Client: The target is ICEBs1 excisionase from Bacillota: MNAKTDDVFVRSAELQEMLGVKRTKAFLIIKQLNKELADKGYITIRGRVPRKYFYERLGIVGAKA

The starting antibody Fv, numbered sequentially along each chain, is: VH: QVQLVQSGAEVKKPGSSVKVSCKASGGTLILLLISWVRQAPGQGLEWMGWIMPVLDKINYAQKFQGRVIITADESSNTAYMELNSLKSEDTAVYYCAKMLNEISPYTGRLITTGFDIWGQGTMVTVSS VL: DIVLTQTPLSLPVSLGDQASISCRSSQSLVDSYGNTYLHWYLQKPGQSPKLLIYKASNRASGVPDRFSGSGSGTDFTLKISRVEAEDLGVYFCSQNFKESSITFGAGTKLELK

In silico complex, binder last:
């Protein structure tokens, strides 16, 4: 299994590690971010969120891949 | 692009309580880590606590434990700080501030740094 | 709590001078990976504090390059290579080594002679 399969998206497992949260909370965060994107008319994918959007909305600066 | 706008100045009597609001725009408040910091006249800055609502996580400074209640309301995009049993030494400007975050290149975990966005401050005067 | 001691408390300058402000911590602010949890703010008269430097040496967005931070462990320095009128105000250092205990230095007032 690739350690990081997609630089474009953040998935539950990576989010759990980054924030120190369990699966249920990680999915809640992804769901809330995808709801914001869906409300803006973007197509979303369940269980993952664009990395750039995730960083922007959680106030993450200077993060490099 | 996040902005934090706070409620107006208040004059309170000793023994009463105050609740200061901090409304976010340009961002979703429950996804932010919001701190409350106060500054008494002519004095330095004093951290009171923070909340990160989406994580159900709150921390209070030991000095304020039991007197301060920090909450957030998703529907109004607003954080609140309530300080009880007011004394004259609680006279201060109260700020809300958003923390700046980074992802550690070594652990991949979120770490917090400084306060990058501050509200305009709310003067609370406690006098009899 | 971690105590931050700033020196000097007042720093009179002429415009164009170099300025140097010290912040000493009662314990190390560096984690096992080398991350430093020391930050600098400027508070101009009548305004909220503004972040200048985070993690000892990183300039915040929009901060001019005449501001620089250095130090590690317990001793930290903020330098202004050429003071301008807009730089006058009170400078604070702050630490967040532990998420449940954030403290500030007492401040250094940068003012005209």
């Amino acid at each position: 299994m690739n350690a990081k399969t997609d630089d474009v998206f953040v998935r539950s497992a990576e989010l759990q590690e980054m924030l120190g949260v369990k699966r249920t909370k990680a999915f809640l965060i992804i769901k809330q971010l995808n709801k914001e994107l869906a409300d803006k008319g973007y197509i979303t994918i369940r269980g993952r969120v664009p990395r750039k959007y995730f960083y922007e909305r959680l106030g993450i600066v200077g993060a490099k891949a | 692009q996040v902005q934090l706008v706070q409620s107006g100045a208040e004059v309170k009597k000793p023994g009463s309580s105050v609740k200061v609001s901090c409304k976010a725009s340009g961002g979703t408040l429950i996804l932010l880590l919001i701190s409350w910091v106060r500054q008494a006249p002519g004095q330095g800055l004093e951290w009171m606590g923070w909340i990160m609502p989406v994580l159900d996580k709150i921390n209070y400074a030991q000095k304020f434990q039991g007197r301060v209640i920090i909450t957030a309301d998703e529907s109004s995009n607003t954080a609140y700080m309530e300080l009880n049993s007011l004394k004259s030494e609680d006279t201060a400007v109260y700020y809300c501030a958003k923390m700046l975050n980074e992802i550690s290149p070594y652990t991949g975990r979120l770490i917090t740094t400084g306060f990058d966005i501050w509200g305009q401050g709310t003067m609370v005067t406690v006098s009899s | 709590d971690i105590v931050l001691t700033q020196t000097p408390l007042s720093l009179p300058v002429s415009l164009g001078d170099q300025a140097s402000i010290s912040c000493r911590s009662s314990q190390s602010l560096v984690d096992s990976y080398g991350n430093t949890y020391l930050h600098w703010y400027l508070q101009k008269p009548g305004q909220s504090p503004k972040l200048l430097i985070y993690k000892a040496s990183n300039r915040a967005s929009g901060v001019p390059d005449r501001f620089s931070g250095s130090g590690s462990g317990t001793d930290f320095t903020l330098k202004i290579s050429r003071v301008e009128a807009e730089d006058l105000g009170v400078y604070f250092c702050s630490q967040n080594f532990k998420e449940s205990s954030i403290t500030f230095g007492a401040g250094t007032k940068l003012e005209l002679k």

Consultant: Every structure and binding outcome here is a computer prediction, not a measurement.

Client: What does heavy-chain L55V/I103P do?

Consultant: The starting design has no reliable placement on the target, so the contacts of Leu55 in CDR-H2 and Ile103 in CDR-H3 are unknown. The variant is predicted to bind more weakly. It cannot be placed either, leaving the cause open.

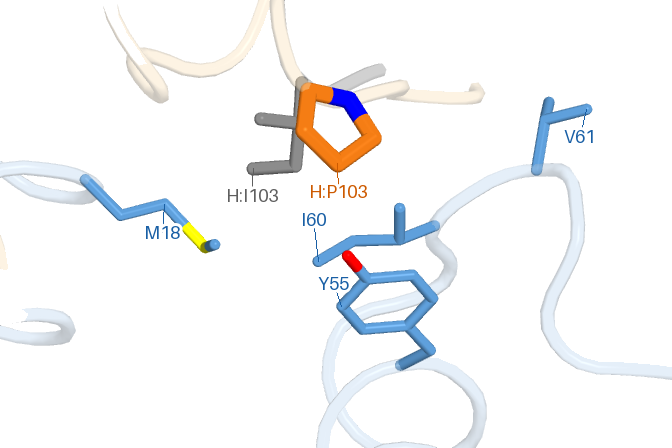
Heavy-chain I103P, with the old side chain gray, the new one orange, and target Met18, Tyr55, Ile60 and Val61 blue. Here and below, any dashes link polar atoms that lie close in one sampled model; some don't hold up in repeat predictions, and the text doesn't count them.

Client: And heavy-chain L55P/T107R?

Consultant: Neither Leu55 nor Thr107, in CDR-H3, has known partners. Predicted binding is weaker than the start's, and the placement stays uncertain.

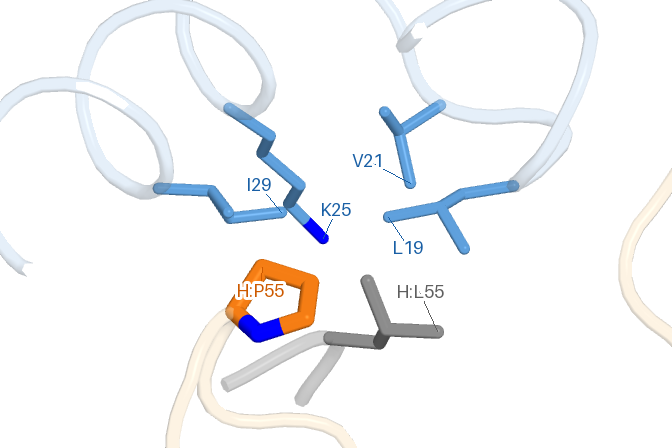
Heavy-chain L55P beside target Leu19, Val21, Lys25 and Ile29.

Client: What about heavy-chain L32T/L110F?

Consultant: These leucines lie in CDR-H1 and CDR-H3, their contacts unknown. With one smaller and polar and the other aromatic, the antibody is expected to bind more weakly. No dependable structure shows why.

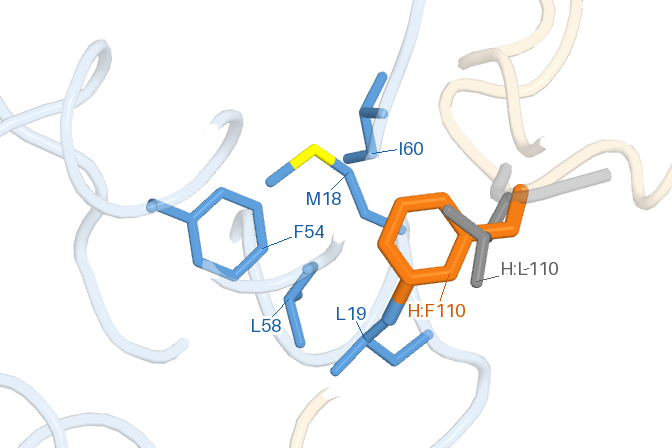
Heavy-chain L110F near target Met18, Leu19, Phe54, Leu58 and Ile60.

Client: How does heavy-chain D56V/T107K fare?

Consultant: It removes a negative charge from CDR-H2 and adds a positive one to CDR-H3, at positions without established partners. Computed binding weakens, again with no trustworthy contacts to interpret.

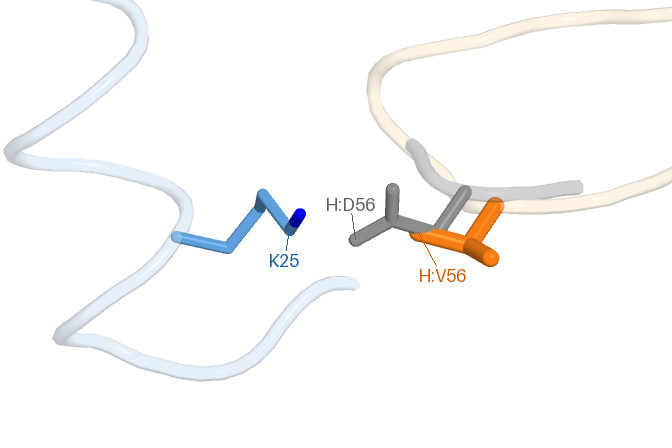
Heavy-chain D56V beside target Lys25.

Client: And heavy-chain L55W/L110I?

Consultant: Both leucines, their partners uncertain, give way to other hydrophobic residues. Predicted binding is about the same and the placement is unresolved, so the start remains the best design so far.

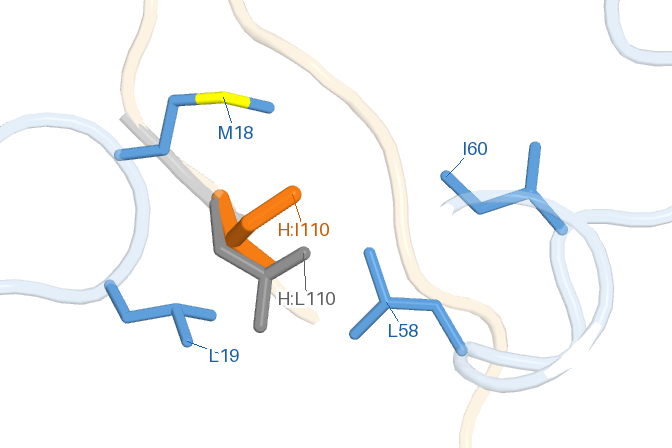
Heavy-chain L110I near target Met18, Leu19, Leu58 and Ile60.

Client: What happens with heavy-chain T28S/N101F?

Consultant: Contacts cannot be assigned to Thr28 in CDR-H1 or Asn101 in CDR-H3. Modelled binding is essentially unchanged, still without a settled placement, and neither replacement is kept.

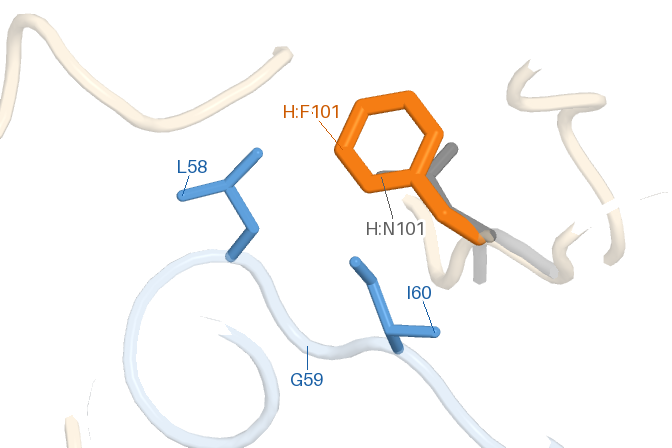
Heavy-chain N101F beside target Leu58, Gly59 and Ile60.

Client: What about heavy-chain L31Y/L55T?

Consultant: Leu31, in CDR-H1, and Leu55 have no known contacts. This variant is predicted to bind far more tightly and becomes the best design so far.

The antibody now has a credible placement. Its Tyr31 rests against target Leu33, Glu36, Arg57 and Leu58, all in helices, and hydrogen-bonds to Glu36. Its Thr55 sits against target Leu19 and Val21. Tyrosine plausibly suits its mixed patch because the ring covers nonpolar surface while the hydroxyl reaches a carboxylate, though either replacement may contribute.

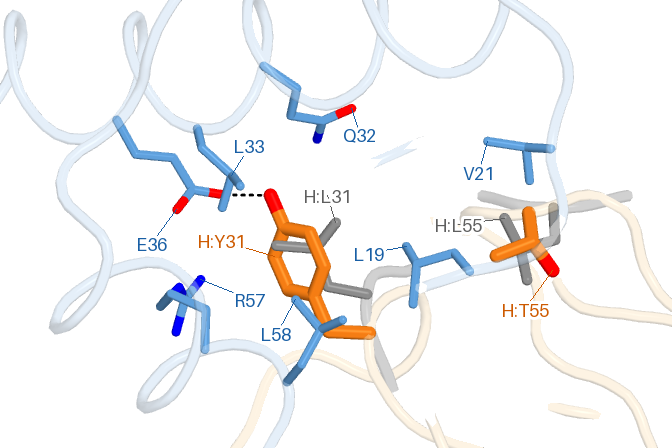
Heavy-chain L31Y/L55T with target Leu19, Val21, Leu33, Glu36, Arg57 and Leu58.

Client: On that background, what does heavy-chain I30R/M52F do?

Consultant: Ile30 in CDR-H1 grazes target Gln32, and Met52 in CDR-H2 lies against target Leu58. The prediction is tighter binding, so both replacements carry forward.

Heavy-chain Arg30 makes fuller contact with Gln32, while Phe52 only brushes target Leu19 and Leu58. Heavy-chain Lys57 loses its packing against target Gly20. A long polar side chain may suit the glutamine, but these mixed changes explain the gain only partly.

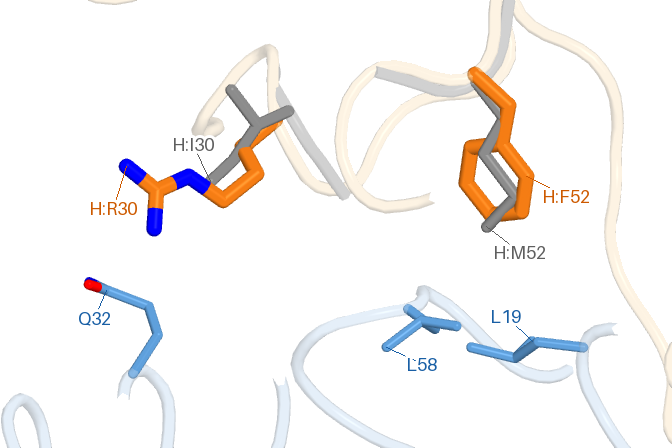
Heavy-chain I30R/M52F with target Leu19, Gln32 and Leu58.

Client: And heavy-chain N101K/R109K?

Consultant: In CDR-H3, Asn101 hydrogen-bonds to the backbone of target Leu58 and pairs backbone to backbone with target Val61. Arg109 lies against target Glu17, forming a salt bridge. The variant is predicted to bind more tightly, making it the best design so far.

Heavy-chain Lys101 keeps both hydrogen bonds, whereas Lys109 loses the salt bridge and just skims target Glu17 and Met18. Heavy-chain Lys57 regains its packing against target Gly20. These contacts do not clearly account for the improvement.

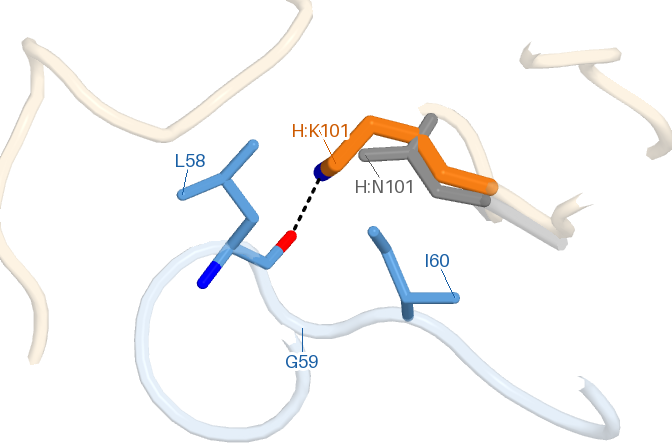
Heavy-chain N101K beside target Leu58, Gly59 and Ile60.

Client: What follows from heavy-chain Y31L/T55L?

Consultant: This restores both starting leucines, where Tyr31 engages target Leu33, Glu36, Arg57 and Leu58, and Thr55 touches target Leu19 and Val21. Modelled binding is far weaker.

Heavy-chain Leu31 reaches only Arg57. Leu55 keeps the threonine's partners and adds a backbone hydrogen bond to target Lys25, but heavy-chain Lys57 loses its hydrogen bonds to the target backbone at Leu19 and Gly20, along with its Gly20 packing. Losses in both loops probably contribute.

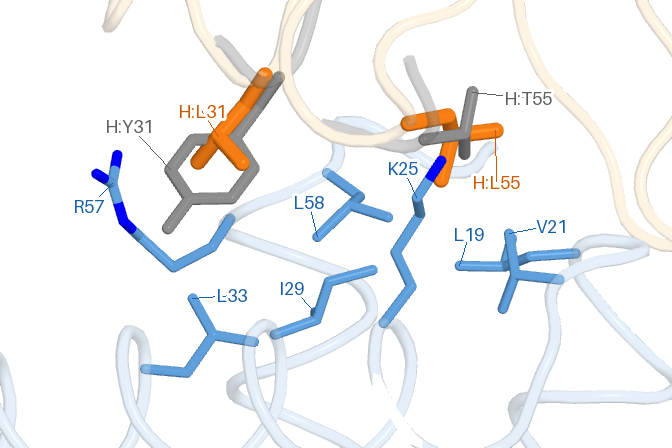
Heavy-chain Y31L/T55L with target Leu19, Val21, Lys25, Leu33, Arg57 and Leu58.

Client: How about heavy-chain Y31Q/E102P?

Consultant: Tyr31 covers its helical patch, while Glu102 in CDR-H3 lightly touches target Ile60 and Val61. The variant is expected to bind far more weakly and can no longer be placed reliably. Glutamine lacks the ring, and proline might distort the loop beside heavy-chain Lys101, but both explanations are conjecture.

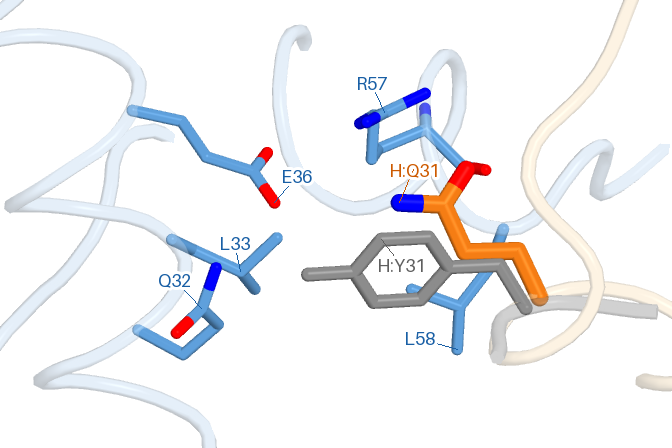
Heavy-chain Y31Q, overlaid on the earlier design's pose, with target Leu33, Glu36, Arg57 and Leu58.

Client: And heavy-chain R30K/G108N?

Consultant: In the best design so far, Arg30 only grazes target Ile29 and Gln32, and Gly108 in CDR-H3 brushes target Met18. Predicted binding hardly moves, so neither replacement is kept.

Heavy-chain Lys30 still skims Gln32, and Asn108 gains a hydrogen bond to target Glu14. That bond may do little more than replace bonds to water.

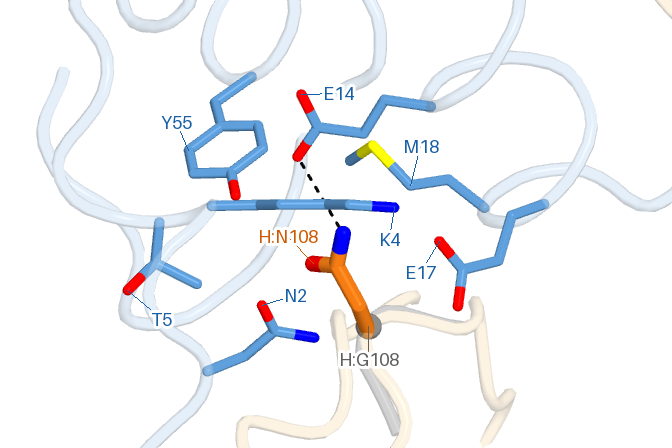
Heavy-chain G108N with nearby target residues, including Glu14, Glu17 and Met18.

Client: What does heavy-chain Y31D/D56Y do?

Consultant: Tyr31 supplies its packing and its hydrogen bond to target Glu36, while Asp56 forms a salt bridge with target Lys25. Much weaker binding is predicted.

Heavy-chain Asp31 touches target Arg57 and Leu58 and forms a salt bridge with Arg57, but gives up Leu33 and Glu36. Heavy-chain Tyr56 meets Lys25 without charge pairing. Target Arg57 also loses its hydrogen bond with heavy-chain Thr28 and now lies near the like charge of heavy-chain Arg30. The new salt bridge apparently cannot offset all this.

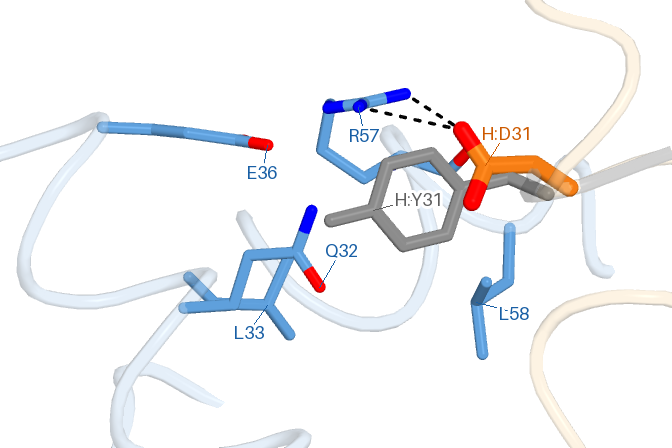
Heavy-chain Y31D among target Gln32, Leu33, Glu36, Arg57 and Leu58.

Client: What about heavy-chain Y31L/I103V?

Consultant: Tyr31 spans the patch around target Glu36, and Ile103 nestles against target Met18, Tyr55 and Ile60. This variant is predicted to bind more weakly.

Heavy-chain Val103 keeps those partners, but Leu31 retains only target Arg57, making the lost tyrosine the likelier cause. Heavy-chain Arg30 gains a hydrogen bond to target Gln32, and heavy-chain Lys101 settles against target Leu58, perhaps softening the loss.

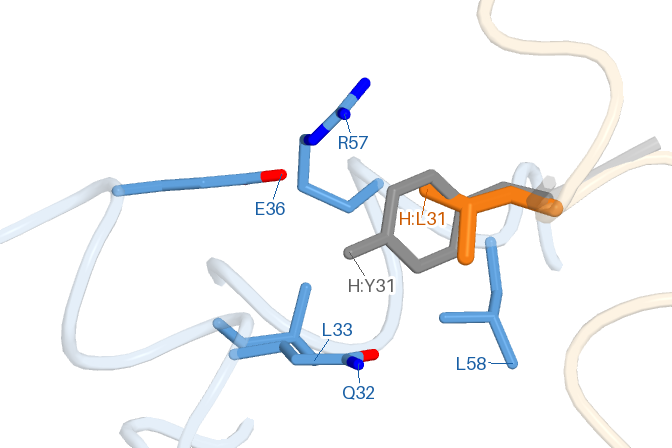
Heavy-chain Y31L among target Gln32, Leu33, Glu36, Arg57 and Leu58.

Client: And heavy-chain Y31L/K101G?

Consultant: Tyr31 holds the same patch, and Lys101 hydrogen-bonds to the target backbone at Leu58 and Val61. Computed binding weakens sharply.

Heavy-chain Leu31 touches target Leu33 and Leu58 but misses Glu36 and Arg57. Gly101 keeps only the Val61 bond, which needs no side chain, and heavy-chain Lys57 stops packing against target Gly20. Both replacements plausibly cost something.

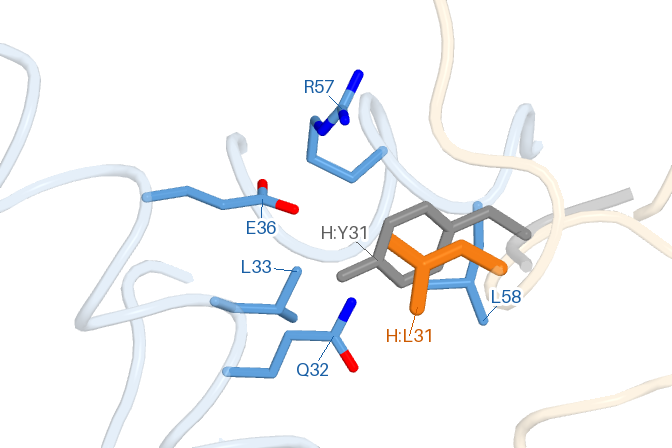
Heavy-chain Y31L beside target Gln32, Leu33, Glu36, Arg57 and Leu58.

Client: How does heavy-chain Y31L/K101N compare?

Consultant: Tyr31 and Lys101 begin with those same contacts. The variant is predicted to bind far more weakly than the best design so far.

Heavy-chain Asn101 preserves both hydrogen bonds and adds contact with target Ile60, and heavy-chain Arg30 bonds to target Gln32. However, Leu31 reaches only target Arg57, and heavy-chain Lys57 again loses its Gly20 packing. This points toward the missing tyrosine without isolating it.

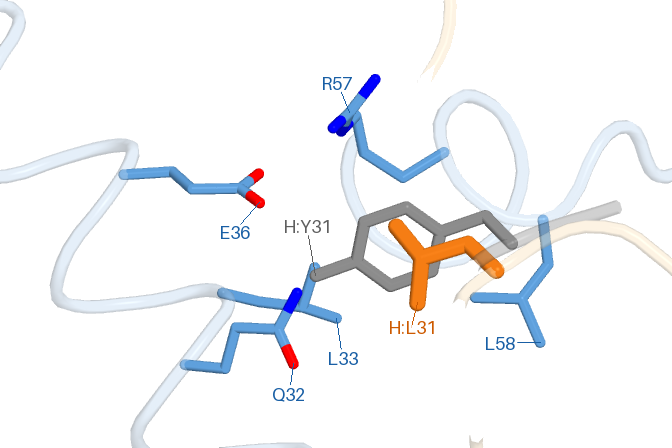
Heavy-chain Y31L with target Gln32, Leu33, Glu36, Arg57 and Leu58.

Client: Which design is best overall?

Consultant: The one carrying heavy-chain I30R/L31Y/M52F/L55T/N101K/R109K, with the light-chain sequence unchanged. It is predicted to bind far more tightly than the start, with a confidently modelled interface: VH: QVQLVQSGAEVKKPGSSVKVSCKASGGTLRYLLISWVRQAPGQGLEWMGWIFPVTDKINYAQKFQGRVIITADESSNTAYMELNSLKSEDTAVYYCAKMLKEISPYTGKLITTGFDIWGQGTMVTVSS VL: DIVLTQTPLSLPVSLGDQASISCRSSQSLVDSYGNTYLHWYLQKPGQSPKLLIYKASNRASGVPDRFSGSGSGTDFTLKISRVEAEDLGVYFCSQNFKESSITFGAGTKLELK

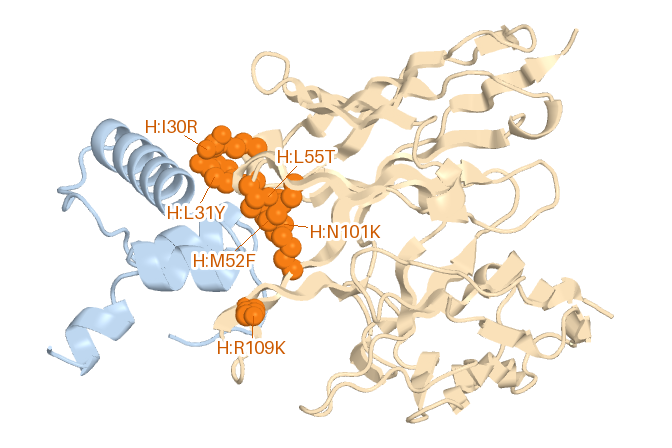
The whole final complex, with the target pale blue, the binder pale orange, and side chains that differ from the start as orange spheres.

Client: What does this target want from a binder?

Consultant: The predictions favor an interface carried by the heavy-chain loops. In CDR-H1, they favor tyrosine at 31, its ring against target Leu33, Arg57 and Leu58 and its hydroxyl toward Glu36, with heavy-chain Thr28 hydrogen-bonding to Arg57.

In CDR-H2, the favored design sets compact Val54 against target Ile29 and Thr55 against target Leu19 and Val21. Acidic Asp56 pairs with target Lys25, and Lys57 bonds to the target backbone at Leu19 and Gly20.

In CDR-H3, it uses a hydrogen-bonding side chain at 101 for the backbone of target Leu58, plus backbone pairing with Val61. Hydrophobic Ile103 meets target Met18, Tyr55 and Ile60, while Leu110 covers target Leu19 and pairs backbones with Met18.

The predictions argue against leucine, glutamine or aspartate at heavy-chain 31, although each comes with a second replacement. They also discourage trading broad packing for a single salt bridge, or assuming that an extra hydrogen bond will help.